# Editing a nanobody against a Bacteroidota lipocalin-like protein

A tyrosine in a surface loop, followed directly by an asparagine and a glutamate, marked the site on the target, a lipocalin-like domain-containing protein from Bacteroidota. The binder was a nanobody. All structures and outcomes here were computed, and none was confirmed by experiment.

Target sequence: MALLVLSLVACESDDPSENPVAIRDKYLGQWNVTENTGINHPQFYQVNIVAGDADDEIVIEGLYNEVNSKVVALVSGTQLSIPNQNSAGISYVGSGTANADYSQIALSFTANDGSGPDQIEAVLVP

Starting nanobody: QVQLQESGGGLVQAGGSLRLSCAASGTISSINIMGWYRQAPGKERELVASITSDGRTNYADSVKGRFTISRDNAKNTVYLQMNSLKPEDTAVYYCAVQHRNERTGRLLINYWGQGTQVTVSS

Residues are numbered sequentially along each chain, not by an antibody scheme. The starting nanobody engaged mostly through CDR3, its third binding loop. Its Arg103 formed a salt bridge with target Asp113, and its Thr104 rested on target Ile90. Binder residues Arg106 to Ile109 ran across target Glu35, Asn40, Gln43, Phe44 and the Tyr64–Glu66 loop. From the nanobody framework, Arg45 and Trp112 leaned against target Phe44.

## Round 1: Leu108Tyr

With Leu108Tyr in CDR3, the binder was expected to bind more tightly. Tyrosine lay against target Asn40, as leucine had, and its flat ring and hydroxyl may have suited that polar amide better. The gain came even though binder Arg106 lost its salt bridge to target Glu35 and binder Ile109 stopped packing against target Gln43. The edit was kept.

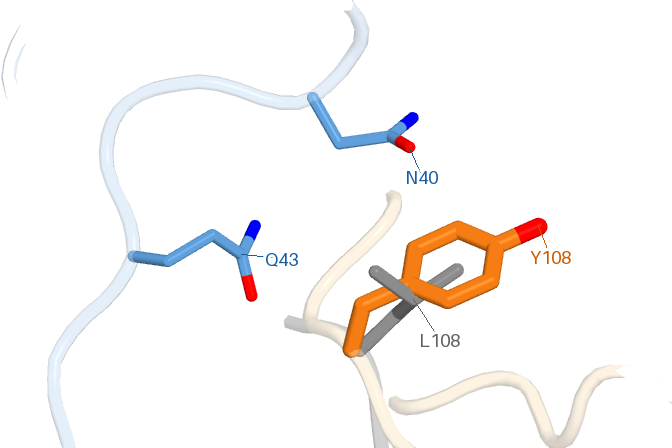
Leu108Tyr, with the old side chain in gray, the new one in orange and target Asn40 and Gln43 in blue. In every panel, a dashed line is a polar contact in that particular model; the description keeps to bonds found in a majority of the models.

## Round 2: Ile33Met

With Ile33Met applied in CDR1, predicted binding fell far below that of the best design so far. Isoleucine had no persistent contact with the target, and the variant could not be placed reliably, so contacts did not explain the loss. The branched side chain may have supported the nanobody's own loops. Ile33 stayed.

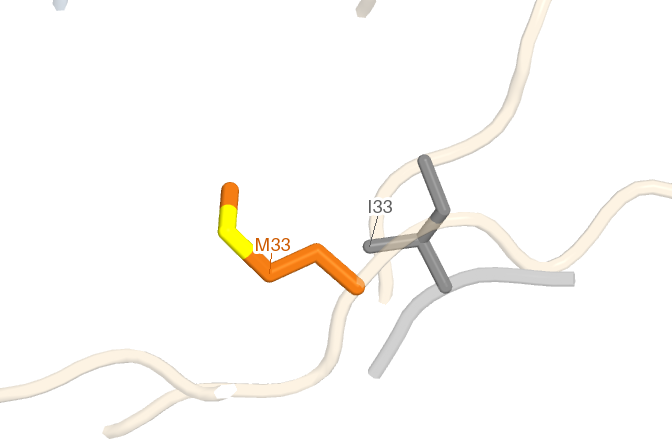
Ile33Met, with no target residue near enough to be drawn.

## Round 3: Asn101Leu

Predicted affinity for Asn101Leu, in CDR3, was severely compromised. In the best design so far, this asparagine hydrogen-bonded to target Asp113, whereas the variant gave no dependable complex. Leucine is similar in size but has no side-chain donor to offer a carboxylate, a likely reason for the loss. The edit was dropped.

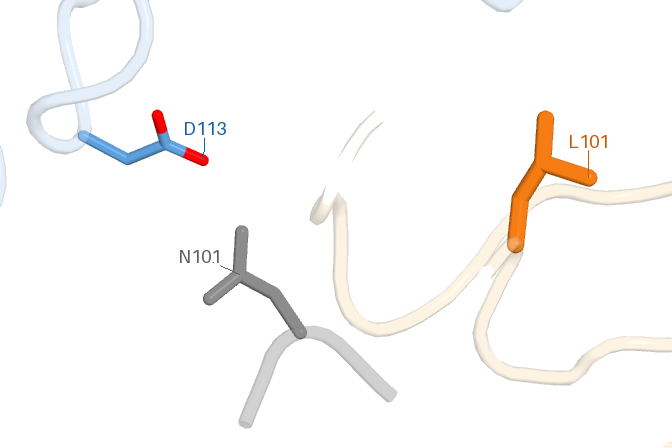
Asn101Leu laid onto the earlier design's pose, beside target Asp113.

## Round 4: Arg106Tyr

Arg106Tyr, in CDR3, appeared highly detrimental to modelled binding. Arginine had hydrogen-bonded to the backbone and side chain of target Tyr64 and lain against Tyr64 and Glu66, while its own backbone bonded to Glu66. No credible bound arrangement emerged with tyrosine, whose rigid, neutral ring probably could not reproduce that network. Arginine was retained.

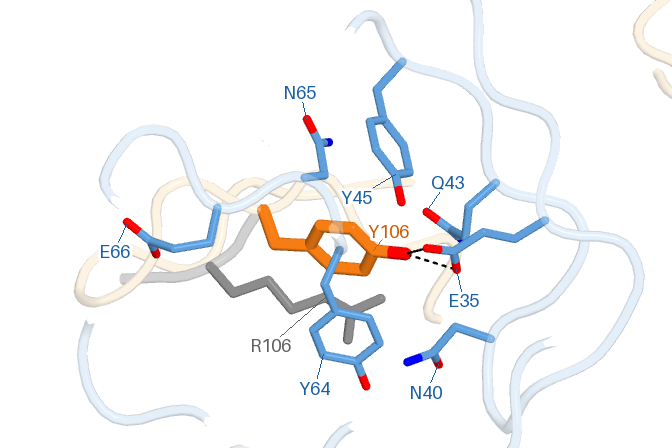
Arg106Tyr among target residues including Glu35, Tyr64, Asn65 and Glu66.

## Round 5: Arg106Met

Arg106Met was predicted to weaken binding greatly, and was discarded. The variant's position on the target was uncertain. Methionine is long and flexible but lacks the charged, hydrogen-donating tip that had engaged target Tyr64, which suggested that a flexible chain alone was not enough.

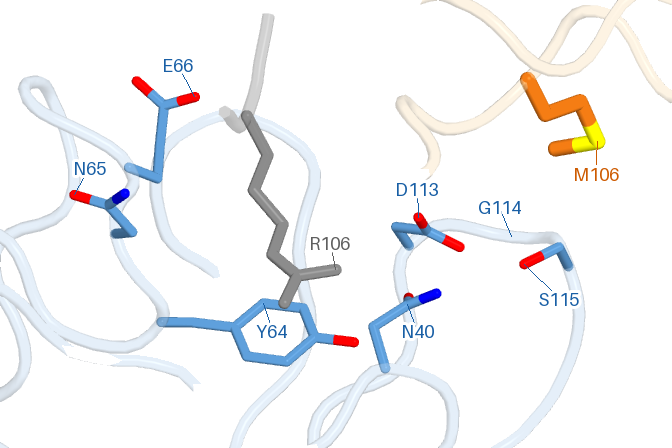
Arg106Met overlaid on the earlier design's pose, with target Tyr64, Glu66, Asp113 and their neighbours.

## Round 6: Arg106Phe

With Arg106Phe, the binder was expected to bind far less tightly. A phenyl ring could in principle stack on target Tyr64, but no trustworthy complex resulted. Giving up arginine's side-chain hydrogen bonds plausibly cost more than any stacking could return. The edit was rejected.

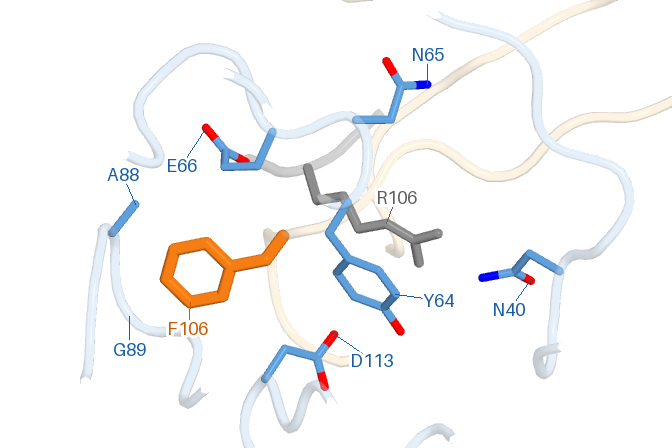
Arg106Phe with nearby target residues, including Asn40, Tyr64, Asn65 and Glu66.

## Round 7: Arg106Ile

With Arg106Ile applied, computed binding was sharply reduced. Arginine's contacts with target Tyr64 and Glu66 gave way to an ill-defined interface. A short, branched hydrocarbon presumably had neither the reach nor the polarity for this loop. The best design so far still carried only Leu108Tyr.

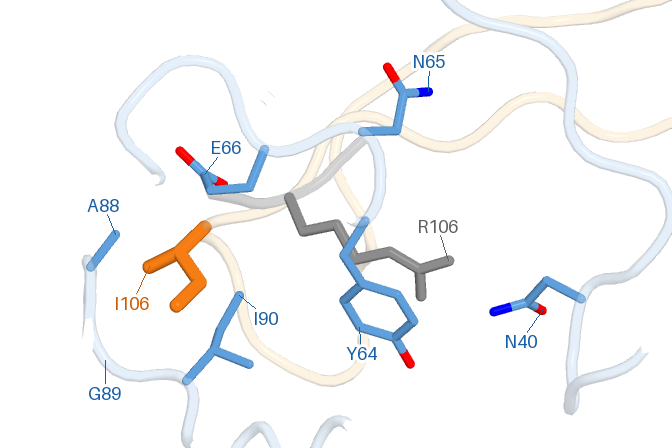
Arg106Ile with target Asn40, Tyr64 to Glu66 and Ala88 to Ile90.

## Round 8: Thr104Tyr

For Thr104Tyr, in CDR3, expected affinity was heavily compromised. Threonine had nestled against target Gly89, Ile90 and Asp113, while the variant found no convincing placement. The much larger ring may not have fitted where the binder approached so closely. Thr104 was kept.

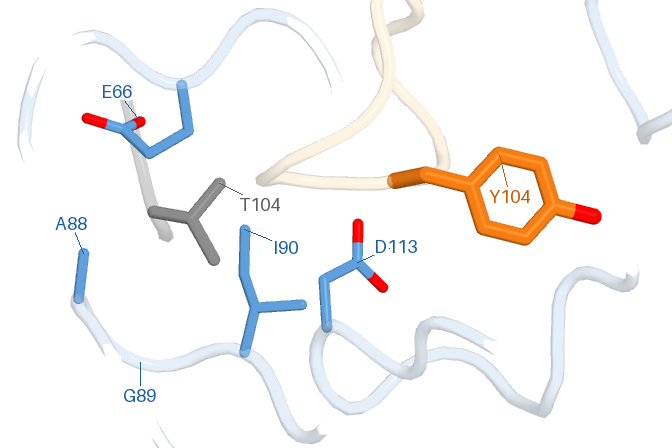
Thr104Tyr laid onto the earlier design's pose, with target Glu66, Ala88, Gly89, Ile90 and Asp113.

## Round 9: Gly105Ala

Gly105Ala, in CDR3, appeared beneficial to predicted binding. Glycine had only grazed target Glu66. Alanine hydrogen-bonded to it through the backbone, and binder Thr104 gained a hydrogen bond to the same glutamate. The methyl group cannot make such bonds, so it probably helped by restricting the loop to a suitable shape. The edit was carried forward with Leu108Tyr.

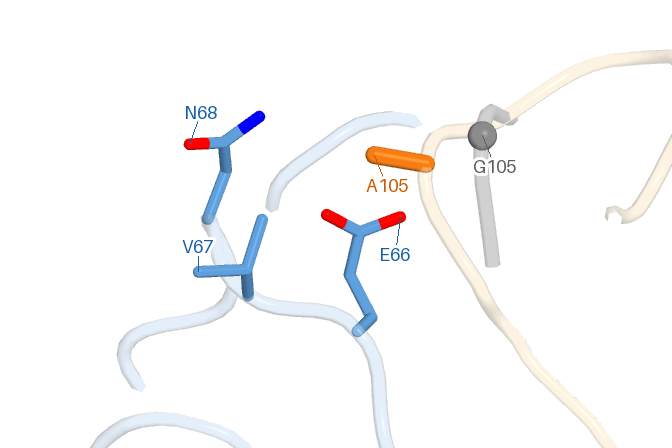
Gly105Ala beside target Glu66, Val67 and Asn68.

## Round 10: Asn101Glu

Asn101Glu greatly weakened modelled binding relative to the new best design. Asparagine had still been bonded to target Asp113, and the variant had no reliable bound geometry. Like leucine, glutamate lacks the amide donor, which could account for both losses, and its charge may also have repelled the aspartate. The edit was dropped.

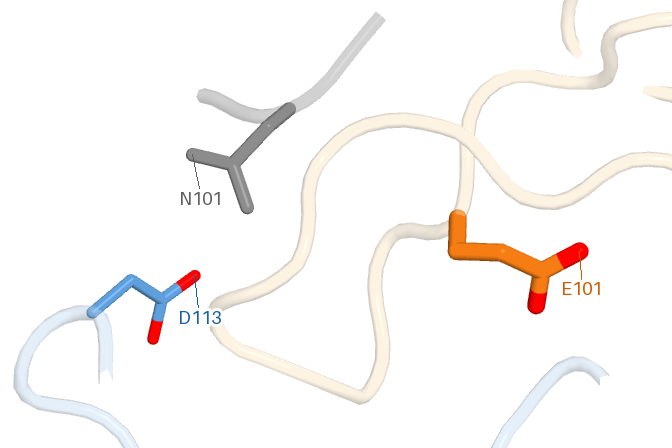
Asn101Glu superimposed on the earlier design's pose, next to target Asp113.

## Round 11: Tyr108Arg

With Tyr108Arg, the binder was expected to bind much less tightly. Where tyrosine had rested on target Asn40, arginine formed a salt bridge with target Glu35, lay against Gln43 and Tyr64, and hydrogen-bonded to the Tyr64 backbone. However, the nanobody shifted. Its Thr104 and Ala105 lost their hydrogen bonds to target Glu66, and Thr104 left target Ile90. The new contacts apparently did not repay those losses, and Tyr108 stayed.

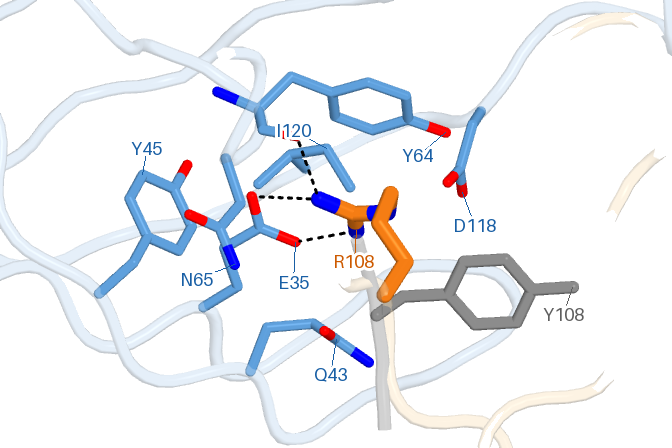
Tyr108Arg among target residues including Glu35, Gln43, Tyr64 and Asp118.

## Round 12: Leu107Asn

With Leu107Asn applied in CDR3, predicted binding was strongly reduced. Leucine's backbone had hydrogen-bonded to the backbone and side chain of target Asn65. Asparagine could in principle do the same, yet its complex was poorly defined, so those contacts alone did not explain the result. Leucine may have helped hold the backbone in position, and it was retained.

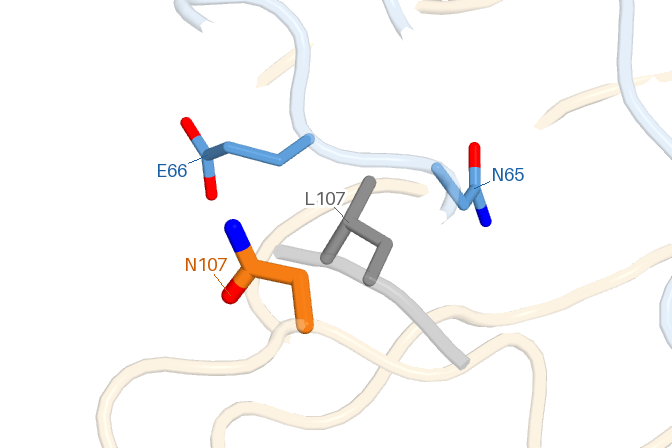
Leu107Asn beside target Asn65 and Glu66.

## Round 13: Arg106Lys

Computed affinity for Arg106Lys was severely compromised. In the best design so far, arginine bonded to the backbone of target Tyr64 and lay along Tyr64 and Glu66. Lysine preserved the positive charge but yielded no dependable placement. Together with the earlier replacements, this pointed to a need for arginine's flat, hydrogen-donating guanidinium group. The edit was rejected.

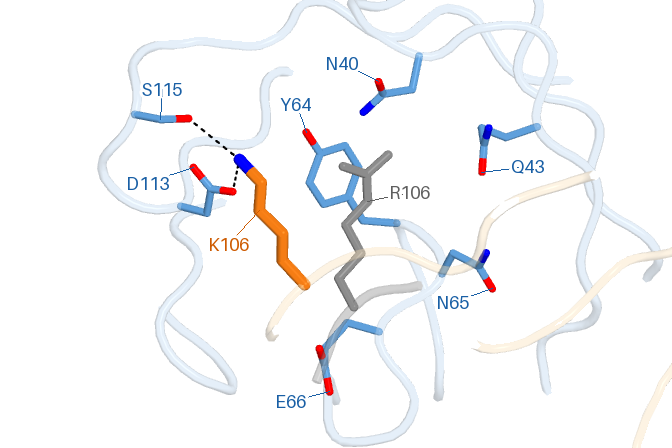
Arg106Lys with surrounding target residues, including Tyr64, Asn65, Glu66 and Asp113.

## Round 14: Asn110Thr

Asn110Thr, late in CDR3, appeared very detrimental to computed binding. Asparagine had only brushed target Asn40, too light a contact to explain why the variant could not be positioned with confidence. Threonine branches next to the backbone and might have altered the loop's shape. Asn110 remained.

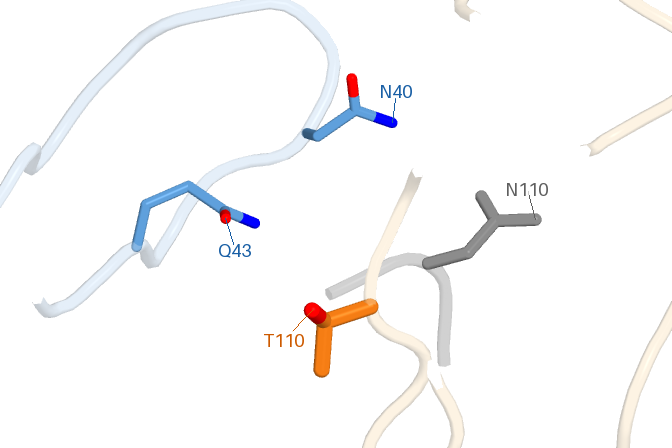
Asn110Thr laid onto the earlier design's pose, near target Asn40 and Gln43.

## Round 15: Arg106Pro

Arg106Pro was predicted to weaken binding drastically, and was discarded. No clear bound arrangement emerged. Like every other replacement here, proline removed the guanidinium that faced target Tyr64. It also lacks a backbone NH, which probably ruled out the backbone hydrogen bond to target Glu66.

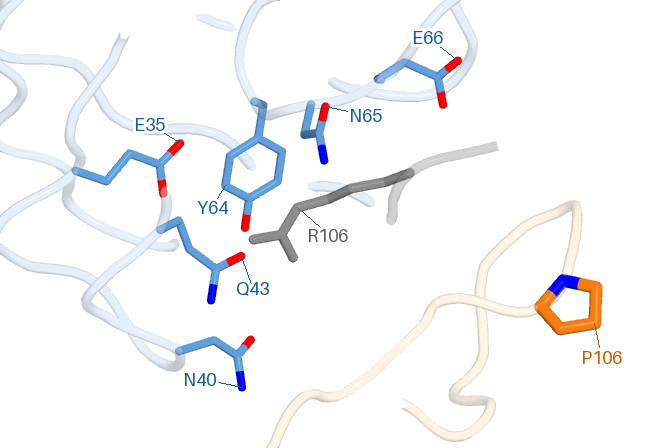
Arg106Pro overlaid on the earlier design's pose, with target residues including Tyr64, Asn65 and Glu66.

## Round 16: Gln98Ile

With Gln98Ile, near the start of CDR3, the binder was expected to bind more tightly. Neither residue touched the target consistently, so contacts offered no explanation. Isoleucine favors an extended backbone and may have steadied the base of the loop. The edit joined Gly105Ala/Leu108Tyr in the best design so far.

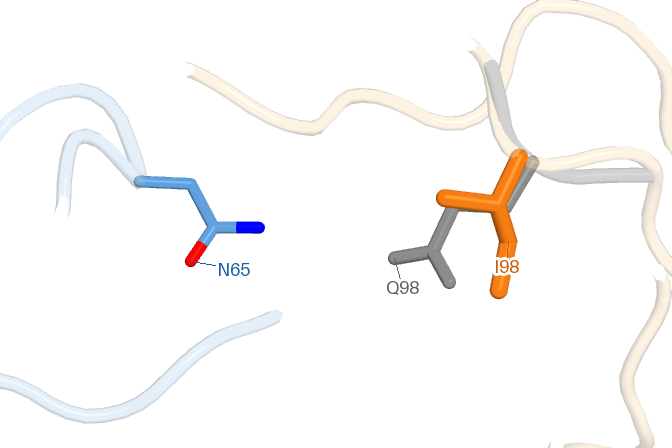
Gln98Ile shown with target Asn65.

## Round 17: Leu107Pro

With Leu107Pro applied, modelled binding was greatly reduced. Proline kept a backbone hydrogen bond to the side chain of target Asn65 but lost the backbone-to-backbone pairing, consistent with its missing NH. Binder Thr104 and Ala105 also lost their bonds to target Glu66, and Thr104 came away from target Ile90. As with asparagine, replacing leucine may have disturbed the loop's shape. The edit was dropped.

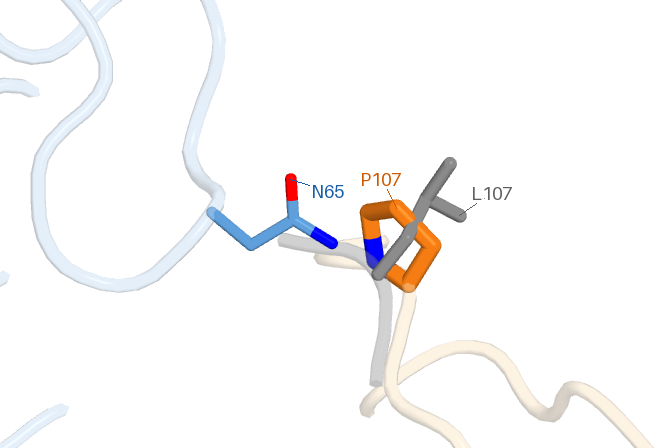
Leu107Pro beside target Asn65.

## Round 18: Tyr108Arg

For Tyr108Arg, now made on the design carrying Ile98, predicted affinity was again badly compromised. Arginine traded tyrosine's contact with target Asn40 for salt bridges to target Glu35 and Asp118 and packing against Gln43 and Tyr64. The nanobody moved, separating its Asn101 from target Asp113 and its Thr104 from target Ile90, and breaking the bond from its Ala105 to target Glu66. The acidic patch seemed to draw CDR3 out of position. Tyrosine was kept.

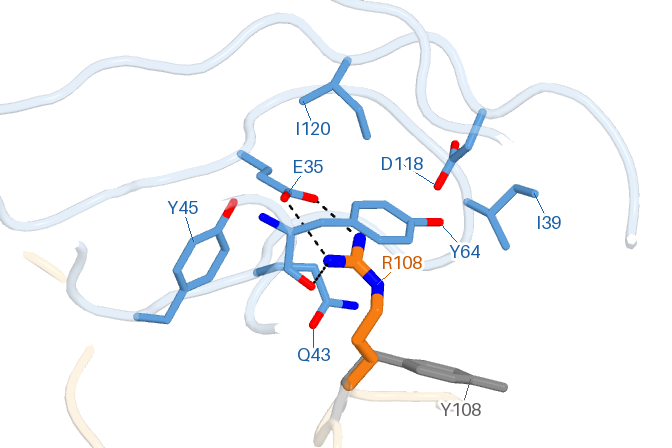
Tyr108Arg with target Glu35, Gln43, Tyr64, Asp118 and neighbouring residues.

## The final design

The best design overall carried Gln98Ile/Gly105Ala/Leu108Tyr. It was predicted to bind far better than the starting nanobody, and its interface was modelled with confidence.

Final sequence: QVQLQESGGGLVQAGGSLRLSCAASGTISSINIMGWYRQAPGKERELVASITSDGRTNYADSVKGRFTISRDNAKNTVYLQMNSLKPEDTAVYYCAVIHRNERTARLYINYWGQGTQVTVSS

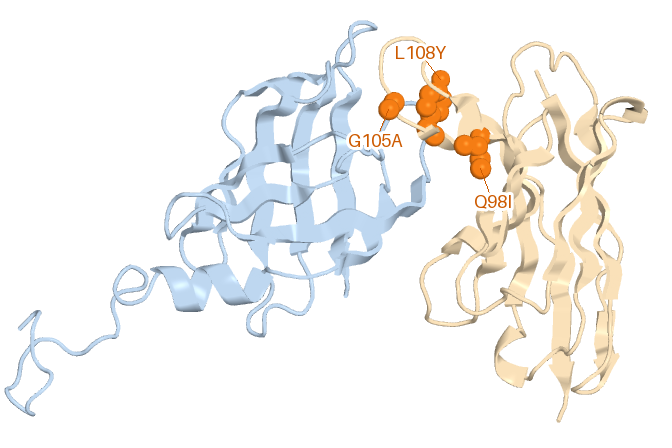
The whole final complex, with the target in pale blue, the binder in pale orange and the side chains that differ from the start as orange spheres.

## What this target wants from a binder

The predictions favored a CDR3 that lay along the target's Tyr64–Glu66 loop and hydrogen-bonded to it, often through backbone atoms. On the binder, this meant arginine at 106 against target Tyr64, leucine at 107 pairing with target Asn65, and compact threonine and alanine at 104 and 105 bonding to target Glu66. On the flanks, they favored asparagine at 101 as a donor to target Asp113 and tyrosine at 108 against target Asn40.

Isoleucine was preferred at binder positions 33 and 98 and asparagine at 110, despite little or no target contact, perhaps because they supported the loops. In the final model, binder Ile109 also met target Gln43, and the framework contributed Arg45 on target Phe44, Trp112 on target Pro42 and Phe44, and Glu44 on target Val125. These last binder positions were never edited, so their preferences remained untested.

The predictions disfavored every replacement tried for binder Arg106, even lysine, along with a bulky ring at 104, loss of the donor at 101, and asparagine or proline at 107. They also disfavored arginine at 108, whose new salt bridges came with a shifted binder and lost contacts elsewhere along CDR3.